Side-chain substitutions in a minibinder against an Ambispora protein

The target was 11849_t:CDS:1 from Ambispora, possibly a single domain of that protein.

Target sequence: MVIAMPMPTPEPKKKKKPASHSGDGTFFDPGLGACGTTANDNSMIVALAAPDFDPSTPNGNPNKNSLCGKRVRIFRNEKSVDAIVQDRCPPCKSGDIDMSPAVFKHIANPSEGRILVSWQYI

Starting binder sequence: MLTEEEAREIRVNNIRFLLRFFGETLPTAEEAVEALLRFARENREDAARKGYEFTREEIRRVYEAVRAAQ

In silico complex, binder last:
């Protein structure tokens, strides 16, 4: 059996691929975050959408969320940037990612506001 | 429920944030006014949700105050 594959007919998998997420990328003004750390414009952090963050919050304590401190890689077109999960975005939809100013500037101009991104845990 | 003063302070802080984030591309008050108003128009849903809806007077006043403090 050869490994060459038609894309529309997946075979039983033996390998795991990193989960990929996609949605809208936005920016926010950082401060005291859901993970209990304080950040500023230069911090390389993101806020995950509440529906993506909250299932990992134990006993209603977001500071204890296992996603706090996780690294993500965010892709837009030919650019990418790495950041740390330190916050929660209540109005975001699943797959959206809200970026500190420093992170957003790596892949977009501030005036663009809302961009299409993909991202994964790393 | 926010008081009027609390809502005003949020808008002022949001203007300061956006001026800082947009950076050196805003050398005059008029450029800052046009940039922030254009941003709100082009991002209407987000501007409403995040409190980025400002008047020209609010933007100009904050810009001049930031400039005077430098």
């Amino acid at each position: 059996m050869v490994i060459a594959m038609p894309m529309p007919t997946p075979e039983p998998k033996k390998k795991k691929k990193p989960a990929s997420h996609s949605g809208d990328g936005t920016f926010f003004d950082p401060g005291l975050g859901a993970c209990g750390t304080t950040a500023n414009d230069n911090s390389m952090i993101v806020a995950l959408a509440a529906p993506d963050f909250d299932p990992s919050t134990p006993n209603g304590n977001p500071n204890k969320n296992s996603l706090c401190g996780k690294r993500v890689r965010i892709f837009r077109n030919e650019k990418s940037v790495d950041a740390i999960v330190q916050d929660r975005c209540p109005p975001c939809k699943s797959g959206d990612i809200d970026m500190s100013p420093a992170v957003f500037k790596h892949i977009a101009n501030p005036s663009e506001g809302r961009i299409l991104v993909s991202w994964q845990y790393i | 429920m926010l008081t009027e003063e609390e809502a005003r302070e949020i808008r002022v802080n949001n203007i300061r944030f956006l001026l800082r984030f947009f950076g050196e591309t805003l050398p005059t008050a008029e450029e800052a006014v046009e940039a922030l108003l254009r941003f709100a128009r082009e991002n209407r849903e987000d501007a409403a949700r995040k409190g980025y809806e400002f008047t020209r007077e609010e933007i100009r006043r904050v810009y001049e105050a930031v400039r005077a403090a430098q």

All structures and binding outcomes described here came from computation, and none was measured.

1. When F21Y and F22Y were applied to the starting binder, predicted binding fell sharply. In this parent, both phenylalanines lay on helix 1, with F21 against the target's F27, P101, F104, K105 and P110, and F22 against its P110 and S111. The variant could not be placed reliably on the target. Hydroxyl groups are costly to bury without hydrogen-bond partners, but either substitution could have been responsible.

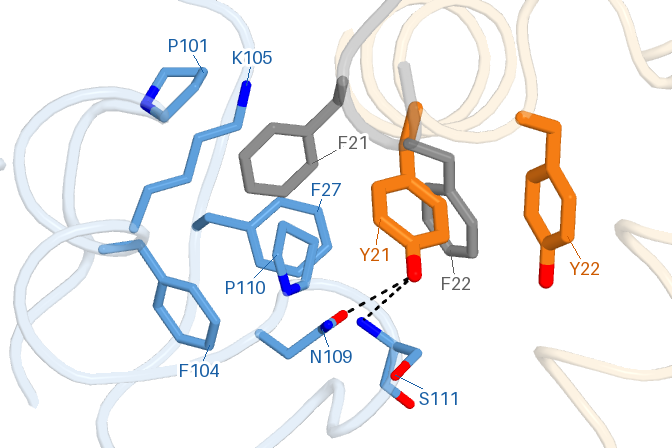
F21Y and F22Y are shown near target F27, P101, P110 and S111, with old side chains gray, new ones orange and target residues blue. These views use one predicted model apiece and draw its polar contacts as dashes; the text goes by what most predictions agree on, which may be fewer bonds.

2. K50F rendered the binder far less sticky toward the target in the prediction. From helix 3, the parent's K50 made a salt bridge with target D98 and a hydrogen bond to the backbone of target F27. A phenyl ring can do neither, which probably explained why no dependable binding arrangement emerged.

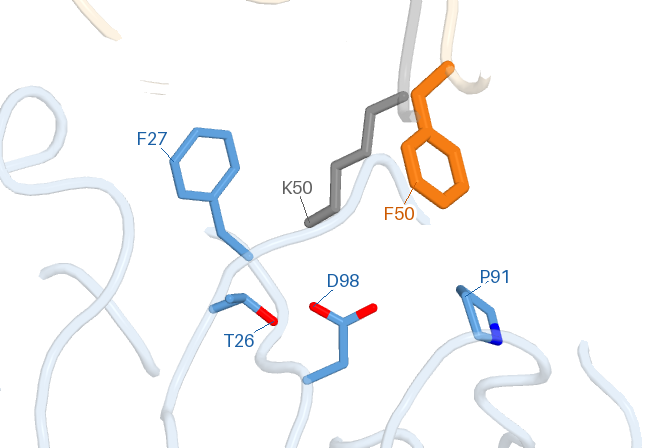
K50F is shown near target T26, F27, P91 and D98, with the variant laid onto the parent's pose.

3. Swapped into the parent, F22V and N43E were predicted to impair binding severely. Binder F22 had rested on target P110 and S111, while N43, in a loop, only grazed the target from S111 to R114. The variant's position was uncertain. Valine may have been too short to replace the ring, or glutamate may have been repelled by target E112.

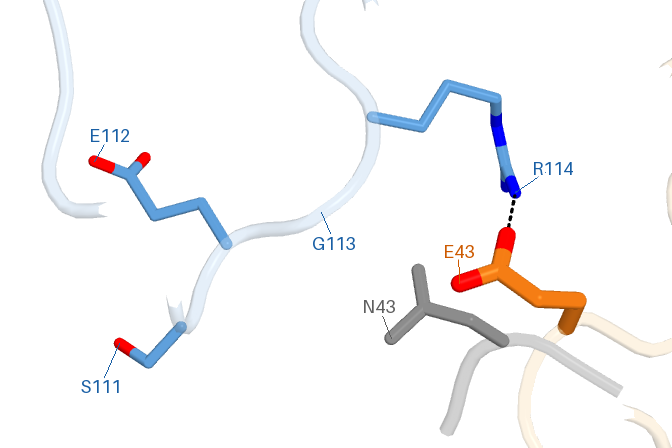
N43E is shown beside target S111, E112, G113 and R114.

4. With F22Y applied alone, predicted binding dropped steeply, and the binder had no well-defined placement. The only addition was a hydroxyl on the ring that had met target P110 and S111, suggesting little tolerance there for extra length or polarity. This substitution could have accounted for the loss in design 1, leaving the effect of F21Y unknown.

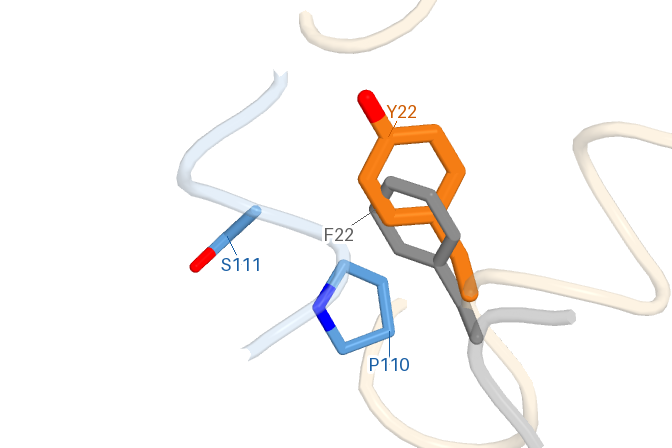
F22Y is shown beside target P110 and S111.

5. F21W made the binder much less adherent in the model. The parent's F21 fitted among target F27, P101, F104, P110 and K105, whereas the tryptophan variant found no convincing fit. Tryptophan is also hydrophobic, so its larger double ring was the likely difficulty.

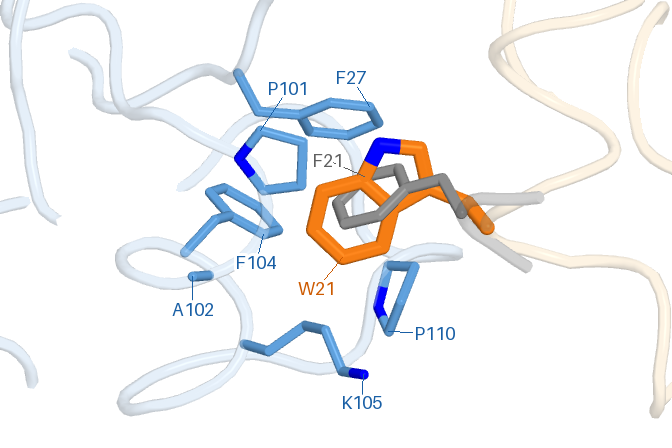
F21W is shown among target F27, P101, F104, K105 and P110.

6. Introduced into the parent, F39I greatly weakened predicted binding. From helix 2, binder F39 lay against target F27, S111 and G113, and with isoleucine the complex was no longer modelled with confidence. A shorter, branched side chain probably could not cover the same surface as the flat ring.

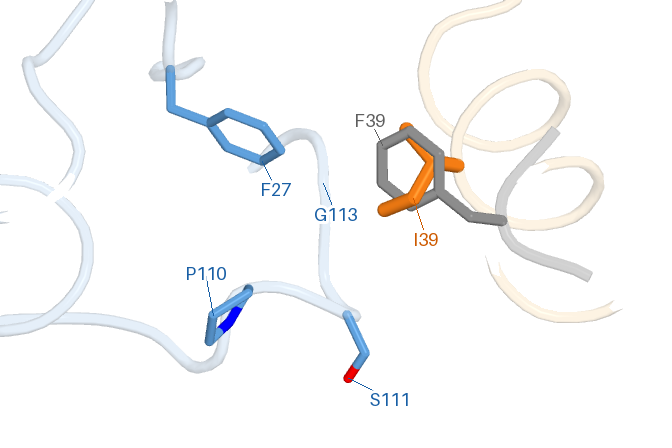
F39I is shown near target F27, P110, S111 and G113.

7. When F39R and K50Y were applied together, computed binding declined heavily, and no reliable placement was found. Arginine put a charge where the binder's ring had met target F27, S111 and G113, while tyrosine removed the charge that paired with target D98. Both positions had already proved sensitive, so either substitution might have sufficed.

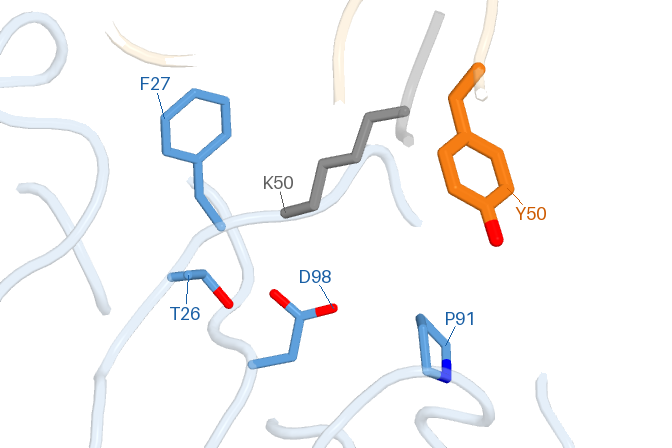
K50Y is shown near target T26, F27, P91 and D98, with the variant laid onto the parent's pose.

8. F21L left the binder far less sticky toward the target, according to the prediction. Leucine retained contact with target F27, P101 and P110 but did not reach F104 or K105. Elsewhere, binder R49 gained a hydrogen bond to the backbone of target P91. Leucine may have fitted the hydrophobic patch less snugly, although these contacts alone did not establish why the loss was so large.

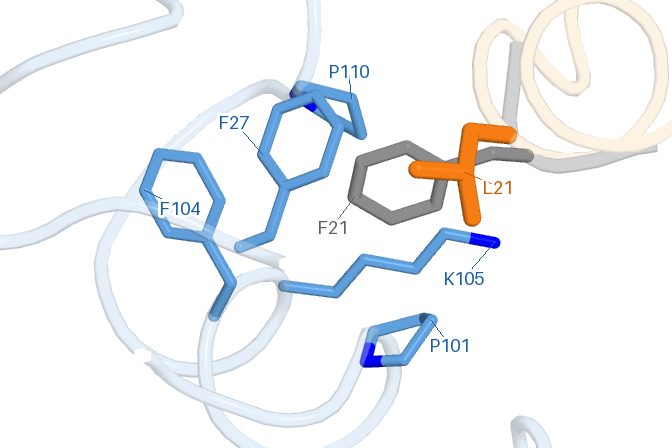
F21L is shown among target F27, P101, F104, K105 and P110.

9. Placed in the parent, R49K impaired predicted binding. On helix 3, R49 lay against target P91, despite being near the like charge of target R114. Lysine kept the charge but made no lasting contact with the target, suggesting that arginine's longer reach and flat guanidinium group suited the proline ring.

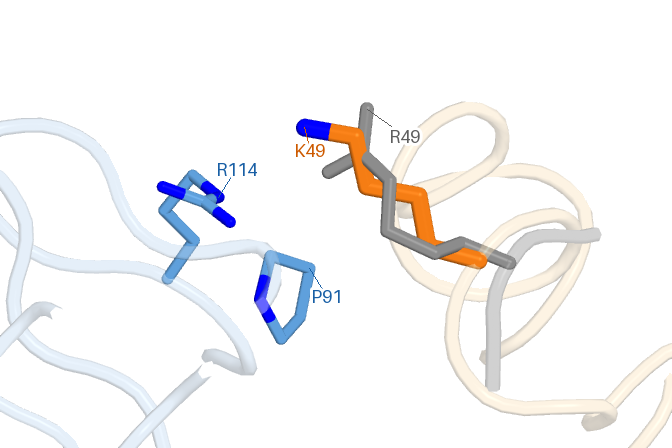
R49K is shown near target P91 and R114.

10. When L18I was applied, predicted binding fell a long way. Binder L18, on helix 1, had pressed against target F27, and the variant could not be positioned with certainty. Isoleucine has the same volume but branches closer to the backbone, so shape probably mattered as well as hydrophobicity.

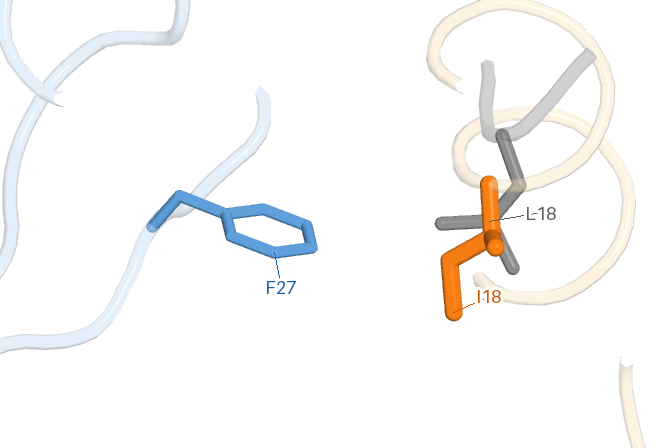
L18I is shown beside target F27.

11. R49V and K50R together rendered the binder much less sticky in the model, with no settled binding arrangement. Valine was probably too short to reach target P91. Arginine preserved the positive charge at binder position 50, but may not have matched lysine's geometry between target D98 and the F27 backbone. The two effects could not be separated.

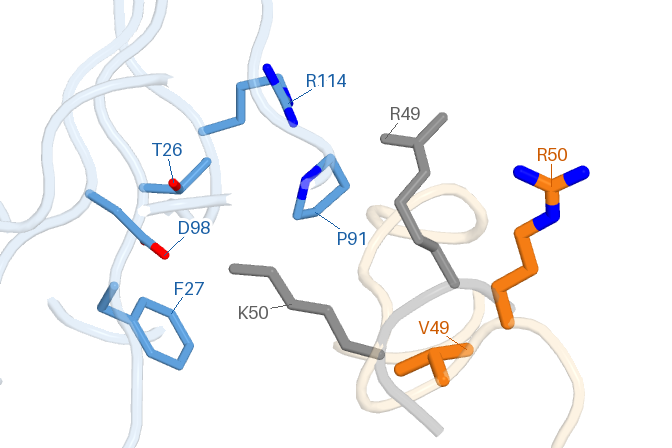
R49V and K50R are shown near target F27, P91, D98 and R114, with the variant laid onto the parent's pose.

12. Swapped into the parent, F21I and D46L boosted predicted binding. Binder I21 touched target F27, P101 and P110 and gave up F104 and K105, just as leucine had in design 8, so those outer contacts were not essential. On helix 3, L46 exchanged a salt bridge with target R114 for close contact with target T26 and G113. Burying that surface may have been worth more than an ion pair competing with water, or isoleucine may have fitted position 21 especially well, but neither substitution was tested alone. Both were carried forward in the new parent.

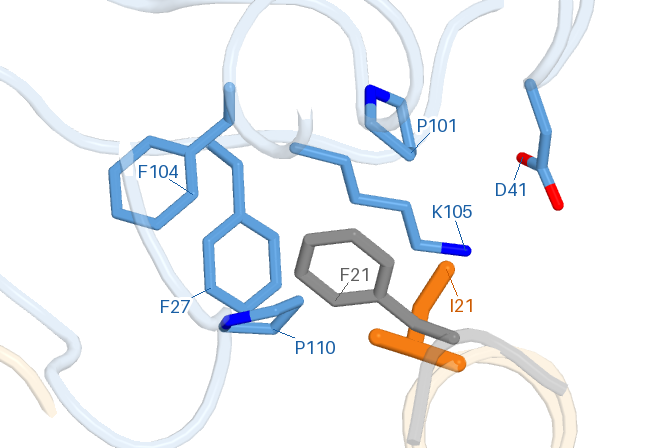
F21I is shown among target F27, P101, F104, K105 and P110.

13. When N43K and L46F were applied to this parent, predicted binding went down sharply. Where the binder's asparagine had only brushed the target, K43 formed a hydrogen bond to the backbone of target E112. F46 kept the contact with target T26 but lost G113. The ring may have been a poor fit, although a penalty from the lysine could not be excluded.

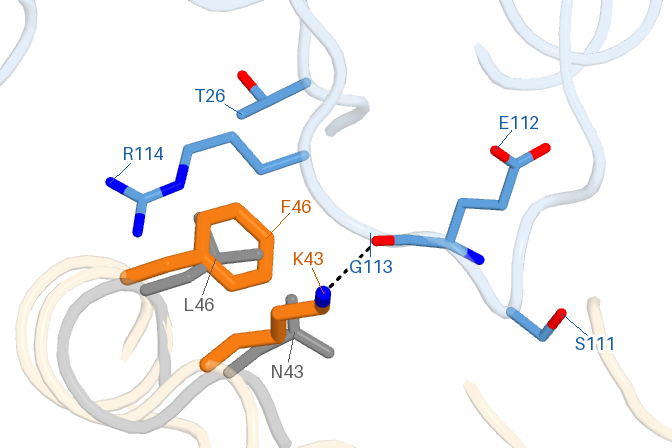
L46F and N43K are shown near target T26, E112, G113 and R114.

14. F17Y and R49K made the binder far less adherent in the prediction. On helix 1, Y17 preserved the phenylalanine's contacts with target F27, F28, D29 and P101 and added a hydrogen bond to the F28 backbone. K49 scarcely reached target P91, against which arginine had rested. R49K had been unfavorable in design 9 and probably contributed again. The effect of F17Y alone remained unknown, but its extra hydrogen bond did not rescue the pair.

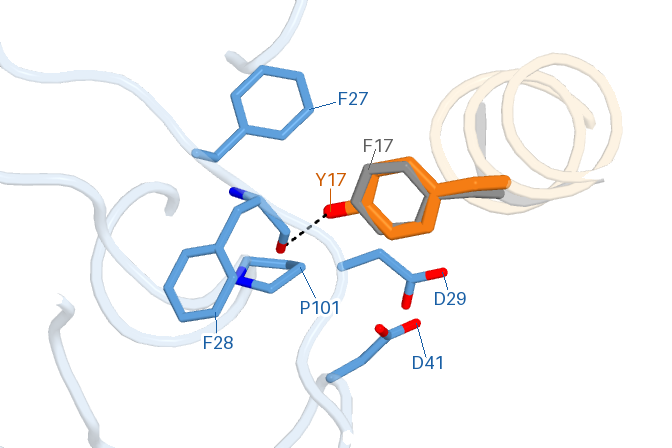
F17Y is shown near target F27, F28, D29 and P101.

15. Introduced into the parent, F22E and K50M severely impaired computed binding, and the binder's location became uncertain. Glutamate brought a charge to the site where a ring had covered target P110 and S111. Methionine resembled lysine in shape but lacked the ammonium group that engaged target D98 and the F27 backbone. Either mismatch could have explained the result.

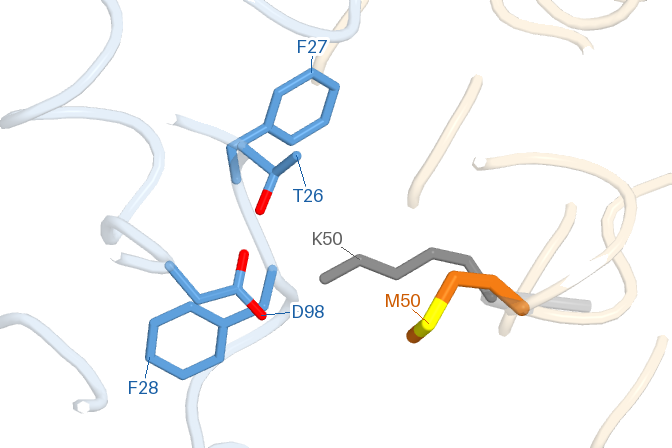
K50M is shown near target T26, F27, F28 and D98, with the variant laid onto the parent's pose.

16. With Y52W applied, predicted binding went up. Binder Y52, in the loop after helix 3, had lain against target F27 in the starting design but made only glancing contact in the current parent. Tryptophan sat firmly against that residue, probably because its broader ring could span the gap. This design became the parent, carrying W52 along with I21 and L46.

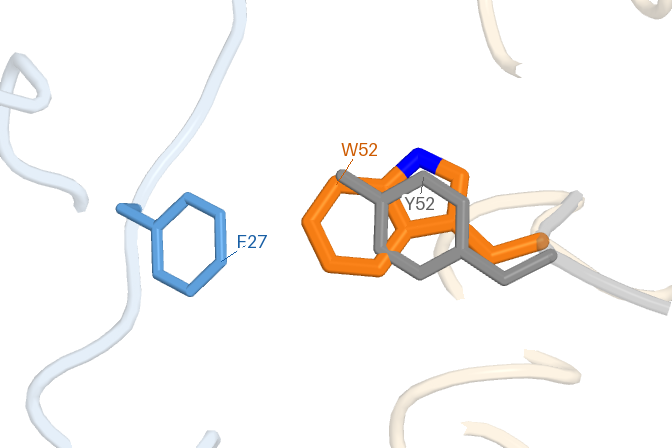
Y52W is shown beside target F27.

17. F39Y rendered the binder less sticky toward the target in the model. Tyrosine kept the contact with target G113 but lost F27 and S111, and binder L46 also lost its contact with G113. A new hydrogen bond from binder R49 to the backbone of target P91 did not compensate. The hydroxyl probably shifted the ring and disturbed its neighbors, reinforcing the suggestion from design 6 that this site required a close match in shape.

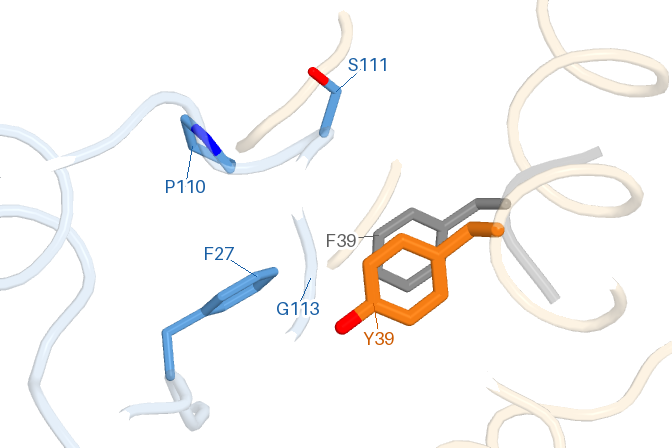
F39Y is shown near target F27, P110, S111 and G113.

18. Swapped into the parent, N13R and E64R left predicted binding essentially unchanged. On helix 1, R13 turned a faint contact with target D29 into a salt bridge, while position 64, on helix 4, made no sustained target contact before or after. Binder R20 already paired with D29, so another ion pair there may have added little. Neither substitution was kept.

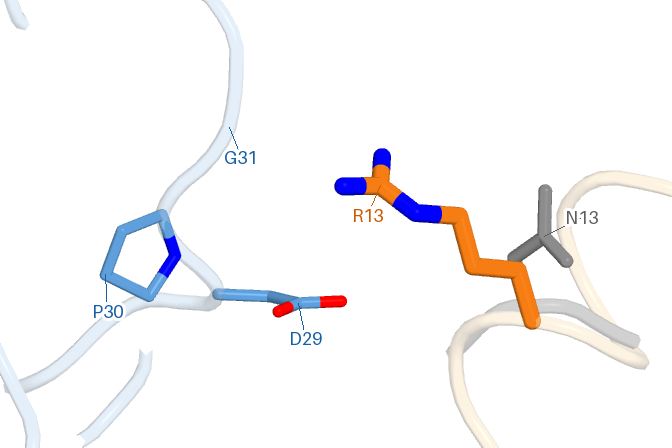
N13R is shown near target D29, P30 and G31.

The best design overall was design 16, which combined F21I, D46L and Y52W. It was predicted to bind far better than the starting design, and its interface was modelled with confidence.

Final binder sequence: MLTEEEAREIRVNNIRFLLRIFGETLPTAEEAVEALLRFARENRELAARKGWEFTREEIRRVYEAVRAAQ

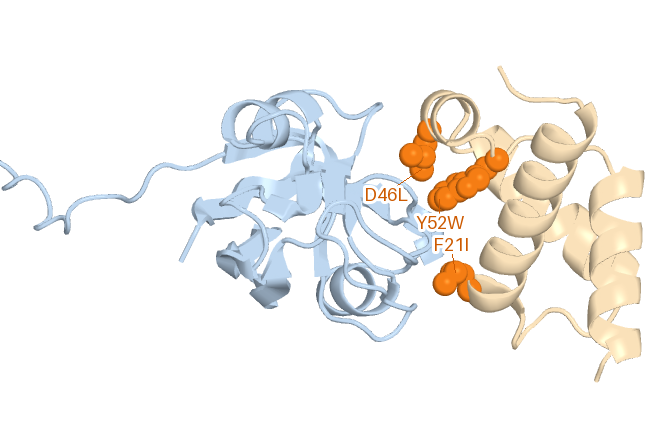
The whole final complex is shown with the target pale blue, the binder pale orange and the side chains that differ from the start as orange spheres.

The predictions favored a closely fitted hydrophobic surface around target F27, supplied by binder F17, L18, I21, F39 and W52 and extended by F22 over target P110 and S111. Phenylalanine was preferred at positions 22 and 39, and leucine over isoleucine at 18. The loop position 52 benefited from a large aromatic ring. Isoleucine at 21 and leucine at 46, the latter against target T26 and G113, were favored as a pair.

Among the charged residues, the predictions favored lysine at binder position 50, to engage target D98 and the F27 backbone, and arginine at 49, to cover target P91. Binder R20 formed salt bridges with target D29 and D41, but it was never varied.

The substitutions to avoid, on these predictions, were tyrosine at 22 or 39, isoleucine at 18 or 39, tryptophan or leucine at 21, lysine at 49, and replacements for K50, although only phenylalanine was tested there alone. No design that gained a hydrogen bond or salt bridge improved on its parent, so the predictions favored well-shaped nonpolar contact around target F27, with the polar contacts of K50 left intact.